Target, a four-helix bundle protein from Bacteroidota: MVLIEKAIMQDFRKLMVWQKAHQLVLEVYRVSNRFPKEEVYGLTNQLRRASVSIPANIAEGCGKYSDKDIANYFQISLGSLHETEYYFLLCKELGYLTPEEHASLQAVLQAIKAMLIRLIQKVRQAS

Starting nanobody (VHH): QVQLVESGGGLVQAGGSLRLSCAASGATVSSLRMTWFRQAPGKEREFVAAVLGDTGDTTYLPSVKGRFTISRDNAKNTVYLQMSSLKPEDTAVYYCGGSSDLFLVDERVVDYWGQGTQVTVSS

Computed backbone of the complex, before any changes:
Amino acid sequence: MVLIEKAIMQDFRKLMVWQKAHQLVLEVYRVSNRFPKEEVYGLTNQLRRASVSIPANIAEGCGKYSDKDIANYFQISLGSLHETEYYFLLCKELGYLTPEEHASLQAVLQAIKAMLIRLIQKVRQAS
Amino acid sequence: QVQLVESGGGLVQAGGSLRLSCAASGATVSSLRMTWFRQAPGKEREFVAAVLGDTGDTTYLPSVKGRFTISRDNAKNTVYLQMSSLKPEDTAVYYCGGSSDLFLVDERVVDYWGQGTQVTVSS
């Protein structure tokens, strides 16, 4: 990463991928409010934790100094994104998400995935 | 030489609509992240919307989400900002920006700027 980009990126809110991931989290909380109460400490909690980890690890990476450390945290975020993708599928198959809700969430998640992969590649190529 | 030319600004009543255009030359909009910013008198330039040229992914300022739509026409090498349900607080000079940086929504990484087009929303 060039110096001006690293300086701007210290404010994680400046990253498009963070902004979209944050909005995904808000939507996850909104739709999961309707999940069965039995899931509050189960699947609801697990889905929310995984989805929050996506922007949280992006934000943590933005605070790192070296490109290697930045990329490592972005990679951890990508792992949480894949975990969230599984929970979307599971919630649809259990009937907690309608097919339409699942399709909408999945489309946003795929856009985040593509951006995050490209961002990781950019950070690693700079080093 | 890359040039961006905005058009479509004007005076409109609250609740009305306007469509801004940003015609590019010297670079293709699909190779850039195209961004709209706005600046009201006495205020800092504010991010409004962005579209990633190759994927079409969009991002919006929360206060305009649902009212404004950024889009592009690659054949015309043009980006649009469709504004609806306009409010007096949307009054500003609107600037088109192009960035080779595909990840940051900050004016400091914008490589090319248009001249701006005035939008005035009367109550």

The site was mostly helical. It combined hydrophobic target residues (Ile8, Met9, Leu15, Met16, Met115, Leu119) with basic ones (Lys14, Lys20, Arg118, Lys122), Glu5 and Gln19. The starting nanobody met it through CDR2 and CDR3.

All structures and binding changes here were computed from modelled interfaces, not measured. Each round mutated the incumbent, the best design up to that point. Numbering runs sequentially along each chain and follows no antibody scheme.

## Round 1: Val29→Ile

Val29→Ile against the starting design, in predicted binding: a large advantage to the variant, which became the incumbent. Neither side chain at this CDR1 position made steady contact with the target, so the contacts did not explain the gain. The extra methylene may have helped settle the nanobody's own loops.

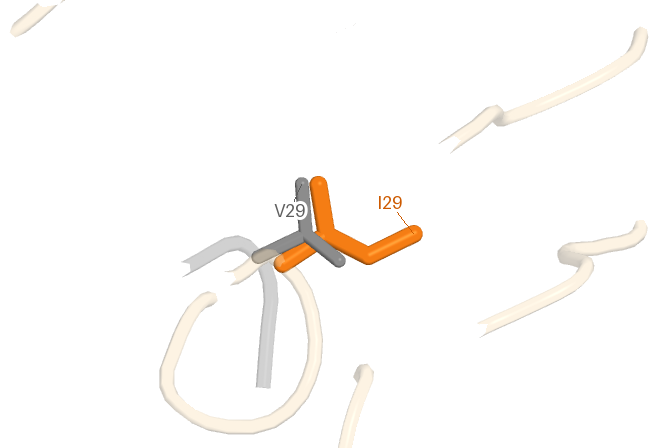
Val29→Ile, with no target residue near enough to draw; close-ups show old side chains in gray, new ones in orange and target residues in blue. Each close-up shows one of several predicted models, with close polar atoms joined by dashes; the text follows the consensus of the predictions, so the two can differ.

## Round 2: Phe103→Tyr, Leu104→Met, Val105→Ile

With the incumbent as the baseline, these CDR3 mutations lowered predicted affinity and were dropped. Positions 103 and 105 kept their backbone hydrogen bonds to target Met16 and Lys14, respectively. Met104 still lay against target Glu5, Ile8 and Met9 but lacked leucine's contacts with Lys14 and Leu15. Binder Thr59 also lost a hydrogen bond to target Gln19. A poorer fit of unbranched methionine was plausible, though not isolated.

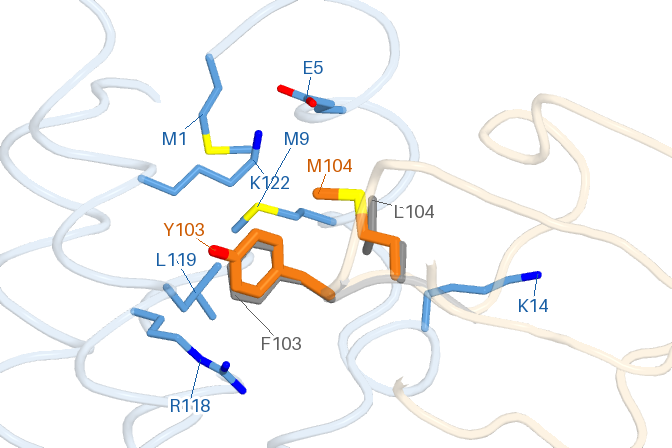
Phe103→Tyr and Leu104→Met, with target Glu5, Met9, Lys14, Arg118, Leu119 and Lys122.

## Round 3: Leu102→Tyr

The Leu102→Tyr variant underperformed the incumbent in modelled binding and was set aside. This CDR3 leucine had only grazed target Met16 and Arg118. Tyrosine rested against Arg118, and binder Arg33 and Val105 gained contact with Met16, but the bond from binder Thr59 to target Gln19 disappeared. The bulkier ring may have shifted the nanobody at that bond's expense.

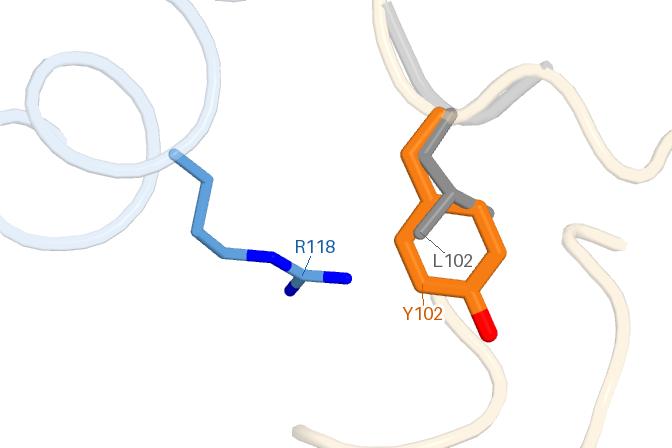
Leu102→Tyr beside target Arg118.

## Round 4: Thr28→Pro

Summary for Thr28→Pro: a neutral change in predicted binding, so the incumbent stayed. Neither residue engaged the target consistently, and CDR1 apparently tolerated proline's restricted backbone here.

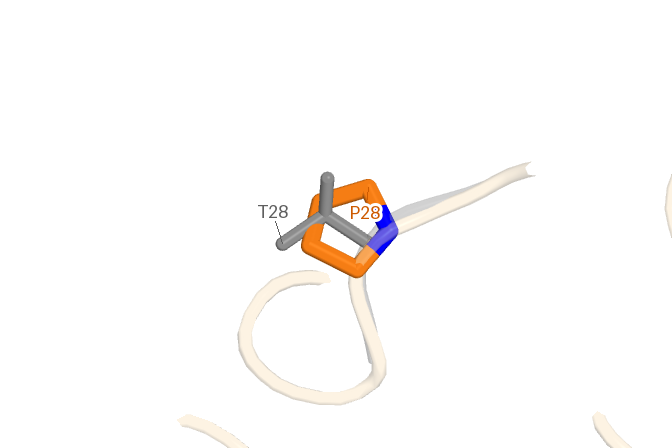
Thr28→Pro, with no target residue within drawing range.

## Round 5: Thr28→Pro, Arg33→Leu, Thr58→Ser

The variant with these three mutations gained predicted affinity and became the incumbent. Pro28 stayed clear of the target, Leu33 in CDR1 brushed target Met16 as arginine had, and Ser58 in CDR2 kept the backbone hydrogen bond to target Lys20. These unchanged contacts offered no explanation. Removing a positive charge near a basic surface may have helped, but only the proline had been tested alone.

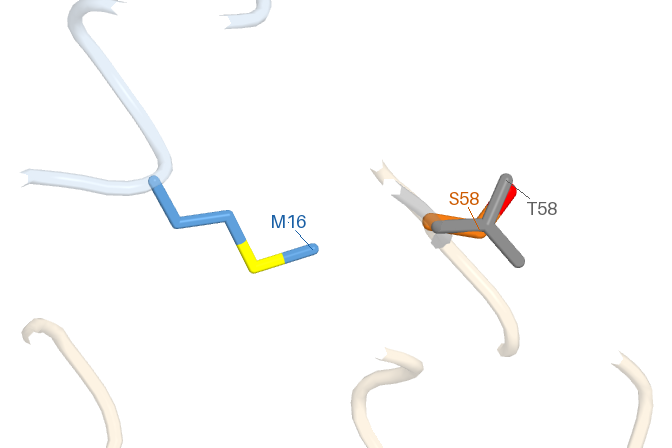
Thr58→Ser near target Met16.

## Round 6: Leu52→Trp, Thr59→Ala, Asp106→Glu

This trio against the incumbent, in computed binding: a large advantage to the incumbent, which stayed. In CDR2, Trp52 touched target Met16 and Met115 as leucine had. Ala59 kept only Met16, losing threonine's contact with target Lys20 and its hydrogen bond to Gln19. In CDR3, Glu106 preserved the salt bridge to target Lys14. The missing hydroxyl at 59 was one likely cost, though either larger side chain could have contributed.

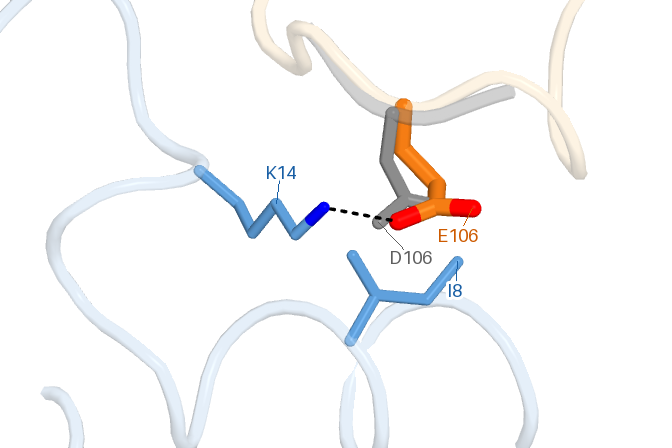
Asp106→Glu with target Ile8 and Lys14.

## Round 7: Phe103→Arg

Relative to the incumbent, Phe103→Arg reduced predicted affinity and was not kept. The phenylalanine had lain against target Leu119 and the long side chains of Arg118 and Lys122. Arginine retained Leu119 and the backbone bond to target Met16 and formed a salt bridge with target Glu5, but lost both basic neighbours. A neutral ring probably suited their aliphatic stems better than another positive charge did.

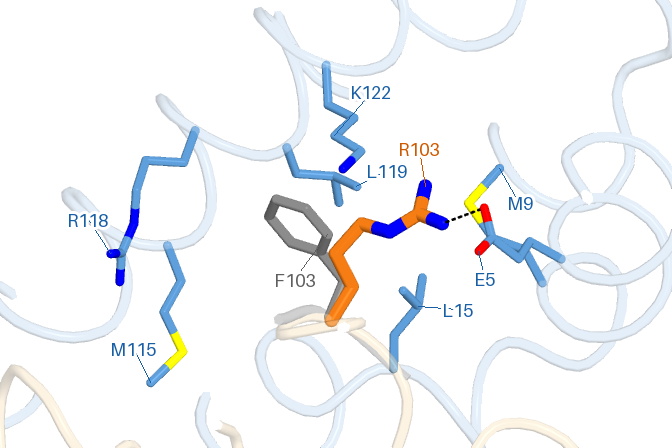
Phe103→Arg among target Glu5, Met9, Leu15, Met115, Arg118, Leu119 and Lys122.

## Round 8: Leu104→Tyr

The Leu104→Tyr variant fell short of the incumbent in predicted binding and was discarded. Tyrosine kept leucine's contacts with target Ile8, Met9, Lys14 and Leu15, losing only Glu5. That small difference suggested a matter of shape, with a flat ring fitting this largely hydrophobic patch less well than a branched aliphatic chain.

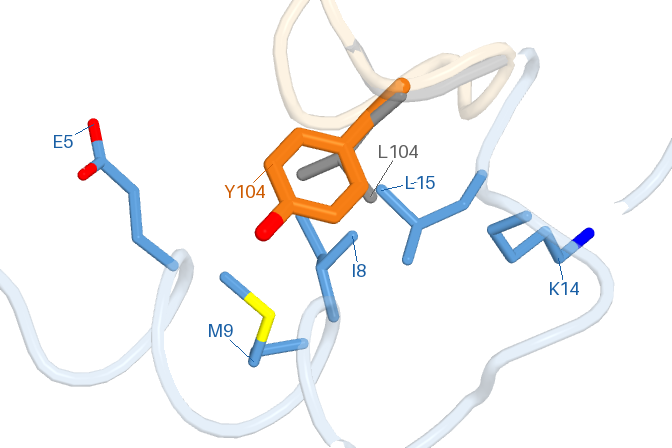
Leu104→Tyr with target Glu5, Ile8, Met9, Lys14 and Leu15.

## Round 9: Thr59→Lys, Leu104→Val, Asp106→Ser

Summary for these three mutations: a large predicted setback, leaving the incumbent in place. The variant could not be placed reliably on the target, so its contacts were unknown. Chemically, it put a positive charge where Thr59 had touched target Lys20, shortened the hydrophobic side chain at 104 and removed the acid paired with target Lys14. Any of these could have mattered.

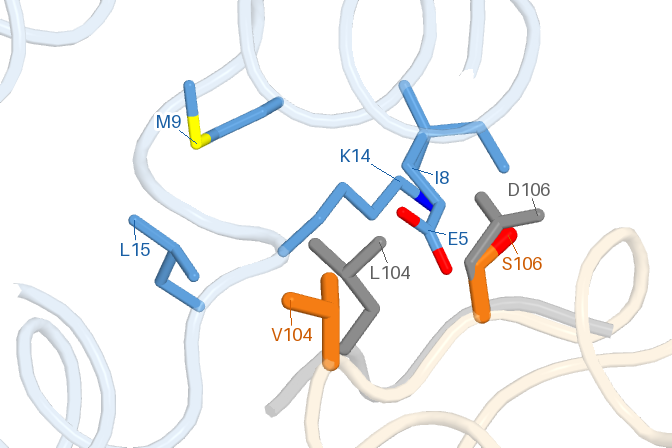
Leu104→Val and Asp106→Ser laid onto the incumbent's pose, with target Glu5, Ile8, Met9, Lys14 and Leu15.

## Round 10: Asp54→Gly, Asp57→Asn, Asp106→Asn

This variant lost much of its predicted affinity and was dropped. Its binding pose was too uncertain to read. In the incumbent, Asp54 in CDR2 had paired with target Arg118, Asp57 had touched target Met115, and Asp106 had paired with target Lys14. Removing three acids probably spoiled the charge match with this basic site, though their shares could not be separated.

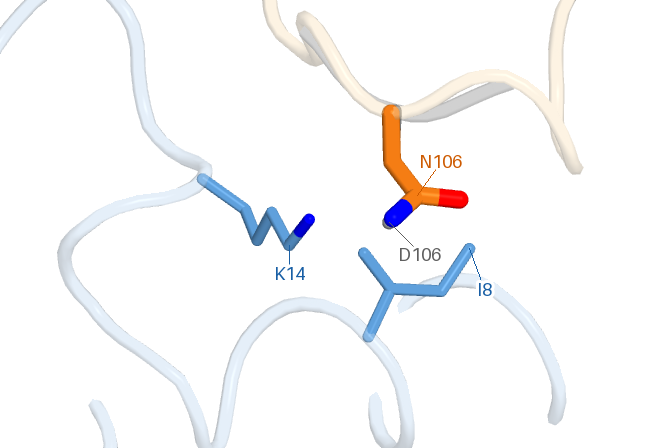
Asp106→Asn overlaid on the incumbent's pose, with target Ile8 and Lys14.

## Round 11: Thr59→Leu, Asp106→Glu, Val109→Tyr

These mutations against the incumbent, in modelled binding: the incumbent won by a wide margin and stayed. Leu59 kept threonine's neighbours but could not hydrogen-bond to target Gln19. Glu106 touched target Lys14 without a salt bridge. In CDR3, Val109 had skimmed target Ile8, whereas tyrosine reached target Leu3 and Ala7. Binder Phe103 and Leu104 also picked up target Ile4 and Ala7, respectively, suggesting a shifted pose whose new packing did not repay the lost polar bonds.

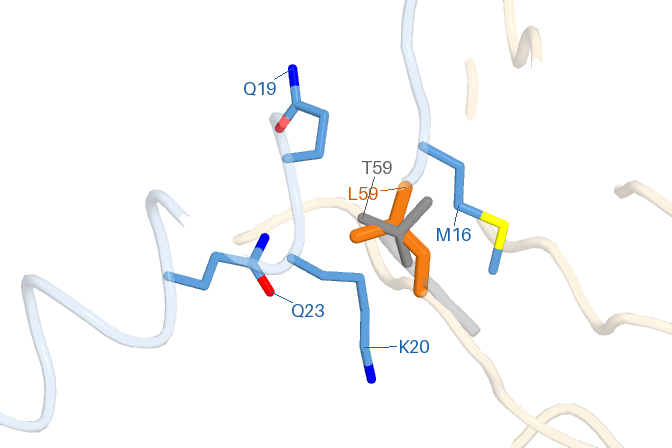
Thr59→Leu with target Met16, Gln19, Lys20 and Gln23.

## Round 12: Asp57→Thr

Asp57→Thr held predicted affinity near the incumbent's baseline and was not adopted. Threonine kept the contact with target Met115 and added one with Lys20. This aspartate had formed no salt bridge in the incumbent, which may explain why its charge was dispensable.

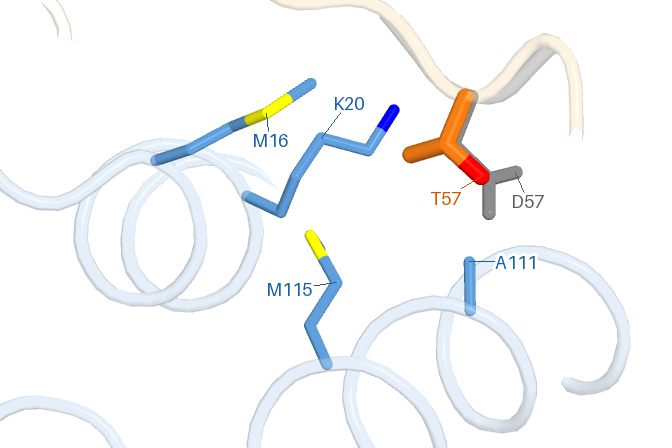
Asp57→Thr with target Met16, Lys20, Ala111 and Met115.

## Round 13: Asp101→Asn

The Asp101→Asn variant paralleled the incumbent in predicted binding and was not carried forward. The CDR3 aspartate had sat near the like charge of target Glu5, and asparagine replaced that pairing with a hydrogen bond. The contacts did not explain why this brought no clear benefit.

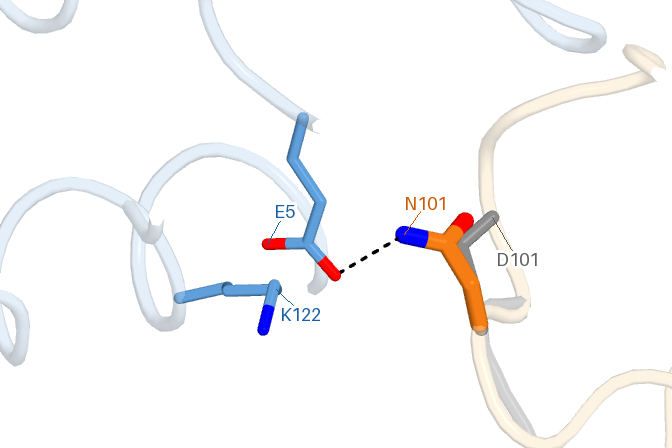
Asp101→Asn with target Glu5 and Lys122.

## Round 14: Leu104→Pro

Summary for Leu104→Pro: a major setback in computed binding, so leucine stayed. Proline touched only target Ile8, giving up Glu5, Met9, Lys14 and Leu15. Its short ring probably left the patch underfilled and may have strained the loop between the two backbone hydrogen bonds. A new salt bridge from binder Asp101 to target Lys122 did not compensate.

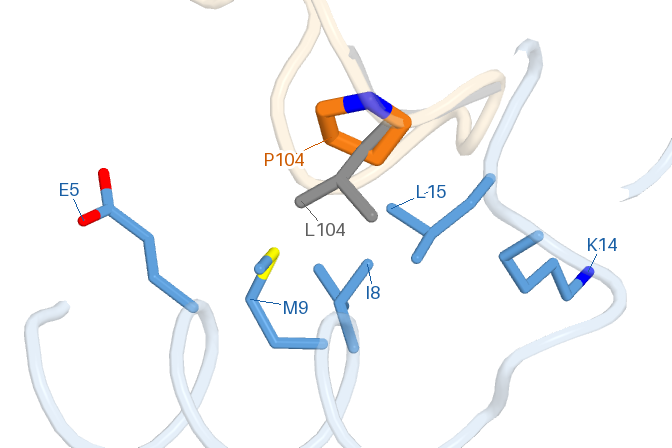
Leu104→Pro with target Glu5, Ile8, Met9, Lys14 and Leu15.

## Round 15: Asp106→Tyr

The Asp106→Tyr variant lost predicted affinity heavily and was discarded. Tyrosine still lay against target Ile8 and Lys14, but the salt bridge was gone. Binder Thr59, Leu104 and Arg108 also lost packing with target Gln19, Met9 and Ile8, respectively. As a lone mutation, it suggested that aspartate's charge, small size or both helped seat the wider interface.

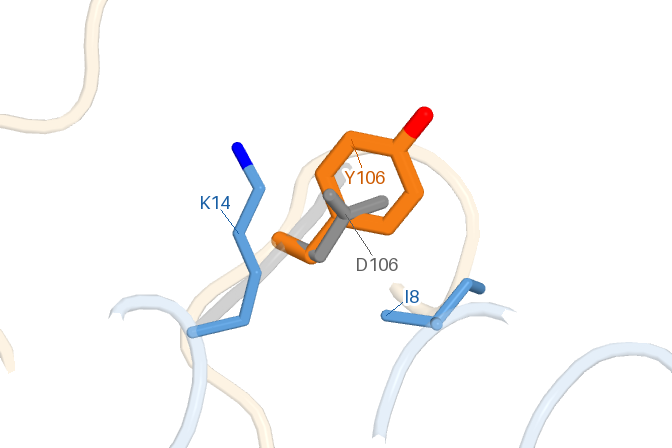
Asp106→Tyr with target Ile8 and Lys14.

## Round 16: Ser58→Leu, Thr59→Ala, Arg108→Asn

This set against the incumbent, in predicted binding: a large advantage to the incumbent, which remained. Position 58 lost its backbone hydrogen bond to target Lys20, and Ala59 made none to target Gln19. In CDR3, Asn108 only grazed target Ile8, where arginine had packed. Binder Asp57 gained a salt bridge with Lys20, but binder Leu52 left target Met115. CDR2 appeared to have slipped, with no single mutation clearly responsible.

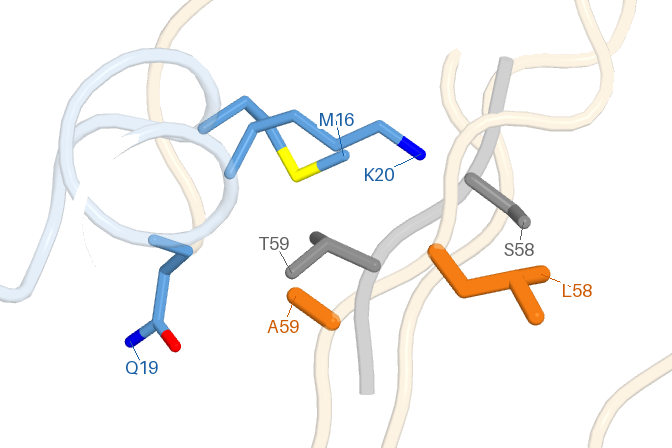
Ser58→Leu and Thr59→Ala with target Met16, Gln19 and Lys20.

## Round 17: Phe103→Glu, Asp106→Phe, Arg108→Lys

Compared with the incumbent, these mutations sharply lowered predicted affinity and were dropped. No dependable pose emerged. The variant lacked both the ring that had met target Leu119 and the acid that had paired with target Lys14. Each had been costly to replace alone, so both losses probably contributed.

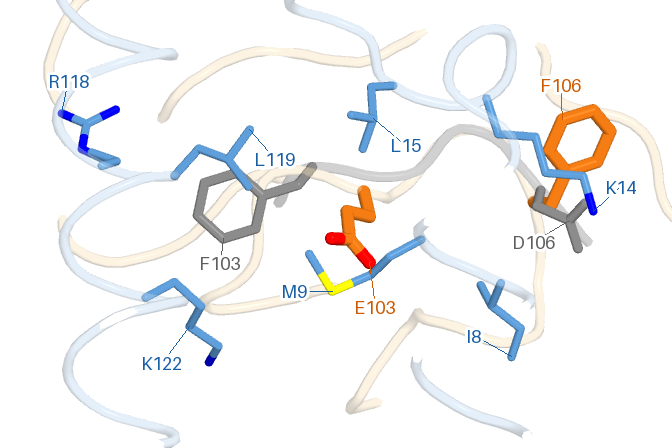
Phe103→Glu and Asp106→Phe with target Ile8, Met9, Lys14, Leu15, Arg118, Leu119 and Lys122.

## Round 18: Thr59→Ser, Asp101→Asn, Phe103→Tyr

This variant roughly matched the incumbent in modelled binding and was not adopted. Ser59 lost contact with target Lys20 but kept the hydrogen bond to Gln19, Asn101 bonded to target Glu5, and Tyr103 reproduced phenylalanine's contacts. Keeping a hydroxyl at 59 and a ring at 103 seemed sufficient, which hinted that round 2 had suffered from its mutations at 104 or 105.

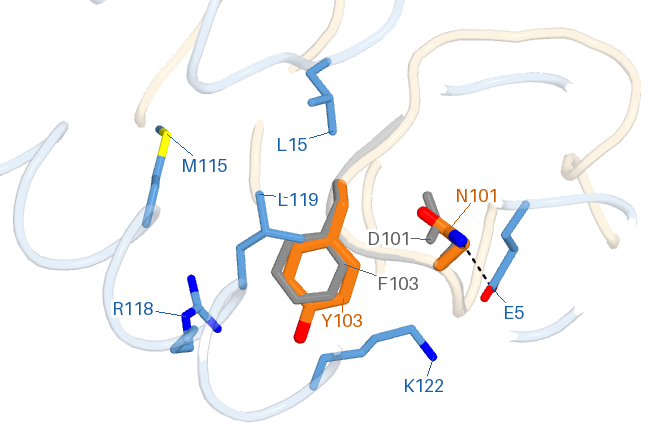
Phe103→Tyr and Asp101→Asn with target Glu5, Leu15, Met115, Arg118, Leu119 and Lys122.

## The best design

The round 5 variant was best overall, carrying Thr28→Pro, Val29→Ile, Arg33→Leu and Thr58→Ser. Its interface was modelled with confidence, and its predicted binding far exceeded the starting design's.

Final sequence: QVQLVESGGGLVQAGGSLRLSCAASGAPISSLLMTWFRQAPGKEREFVAAVLGDTGDSTYLPSVKGRFTISRDNAKNTVYLQMSSLKPEDTAVYYCGGSSDLFLVDERVVDYWGQGTQVTVSS

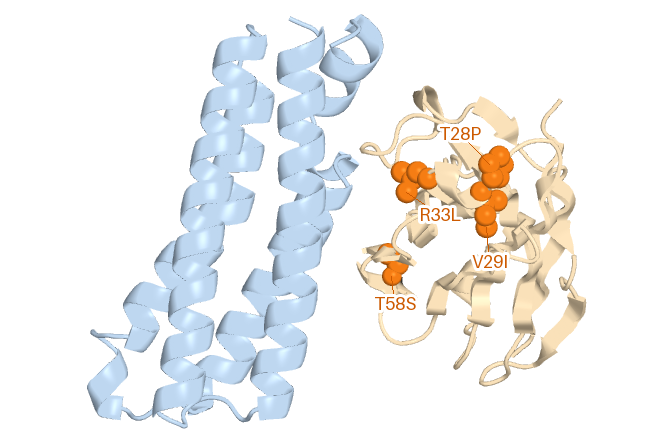
The final complex, with the target in pale blue, the binder in pale orange and side chains that differ from the start as orange spheres.

## What the target wants

In CDR3, the predictions favored an aromatic ring at 103 against target Arg118, Leu119 and Lys122, leucine at 104 on the patch around target Ile8, Met9 and Leu15, and aspartate at 106 opposite target Lys14. The backbone at 103 and 105 bonded to target Met16 and Lys14.

In CDR2, they favored a small hydroxyl side chain at 59 for target Gln19, with the backbone at 58 bonded to target Lys20. Binder Leu52 covered target Met16 and Met115, and binder Asp54 paired with target Arg118, although neither was tested alone. Positions 28, 57 and 101 tolerated change. The clearest gain came from isoleucine at 29, outside the contact surface.

The predictions argued against charge at 103, tyrosine at 102, replacing Leu104 or Asp106, losing the hydroxyl at 59, and removing several acids at once. New contacts did not make up for disturbing these positions.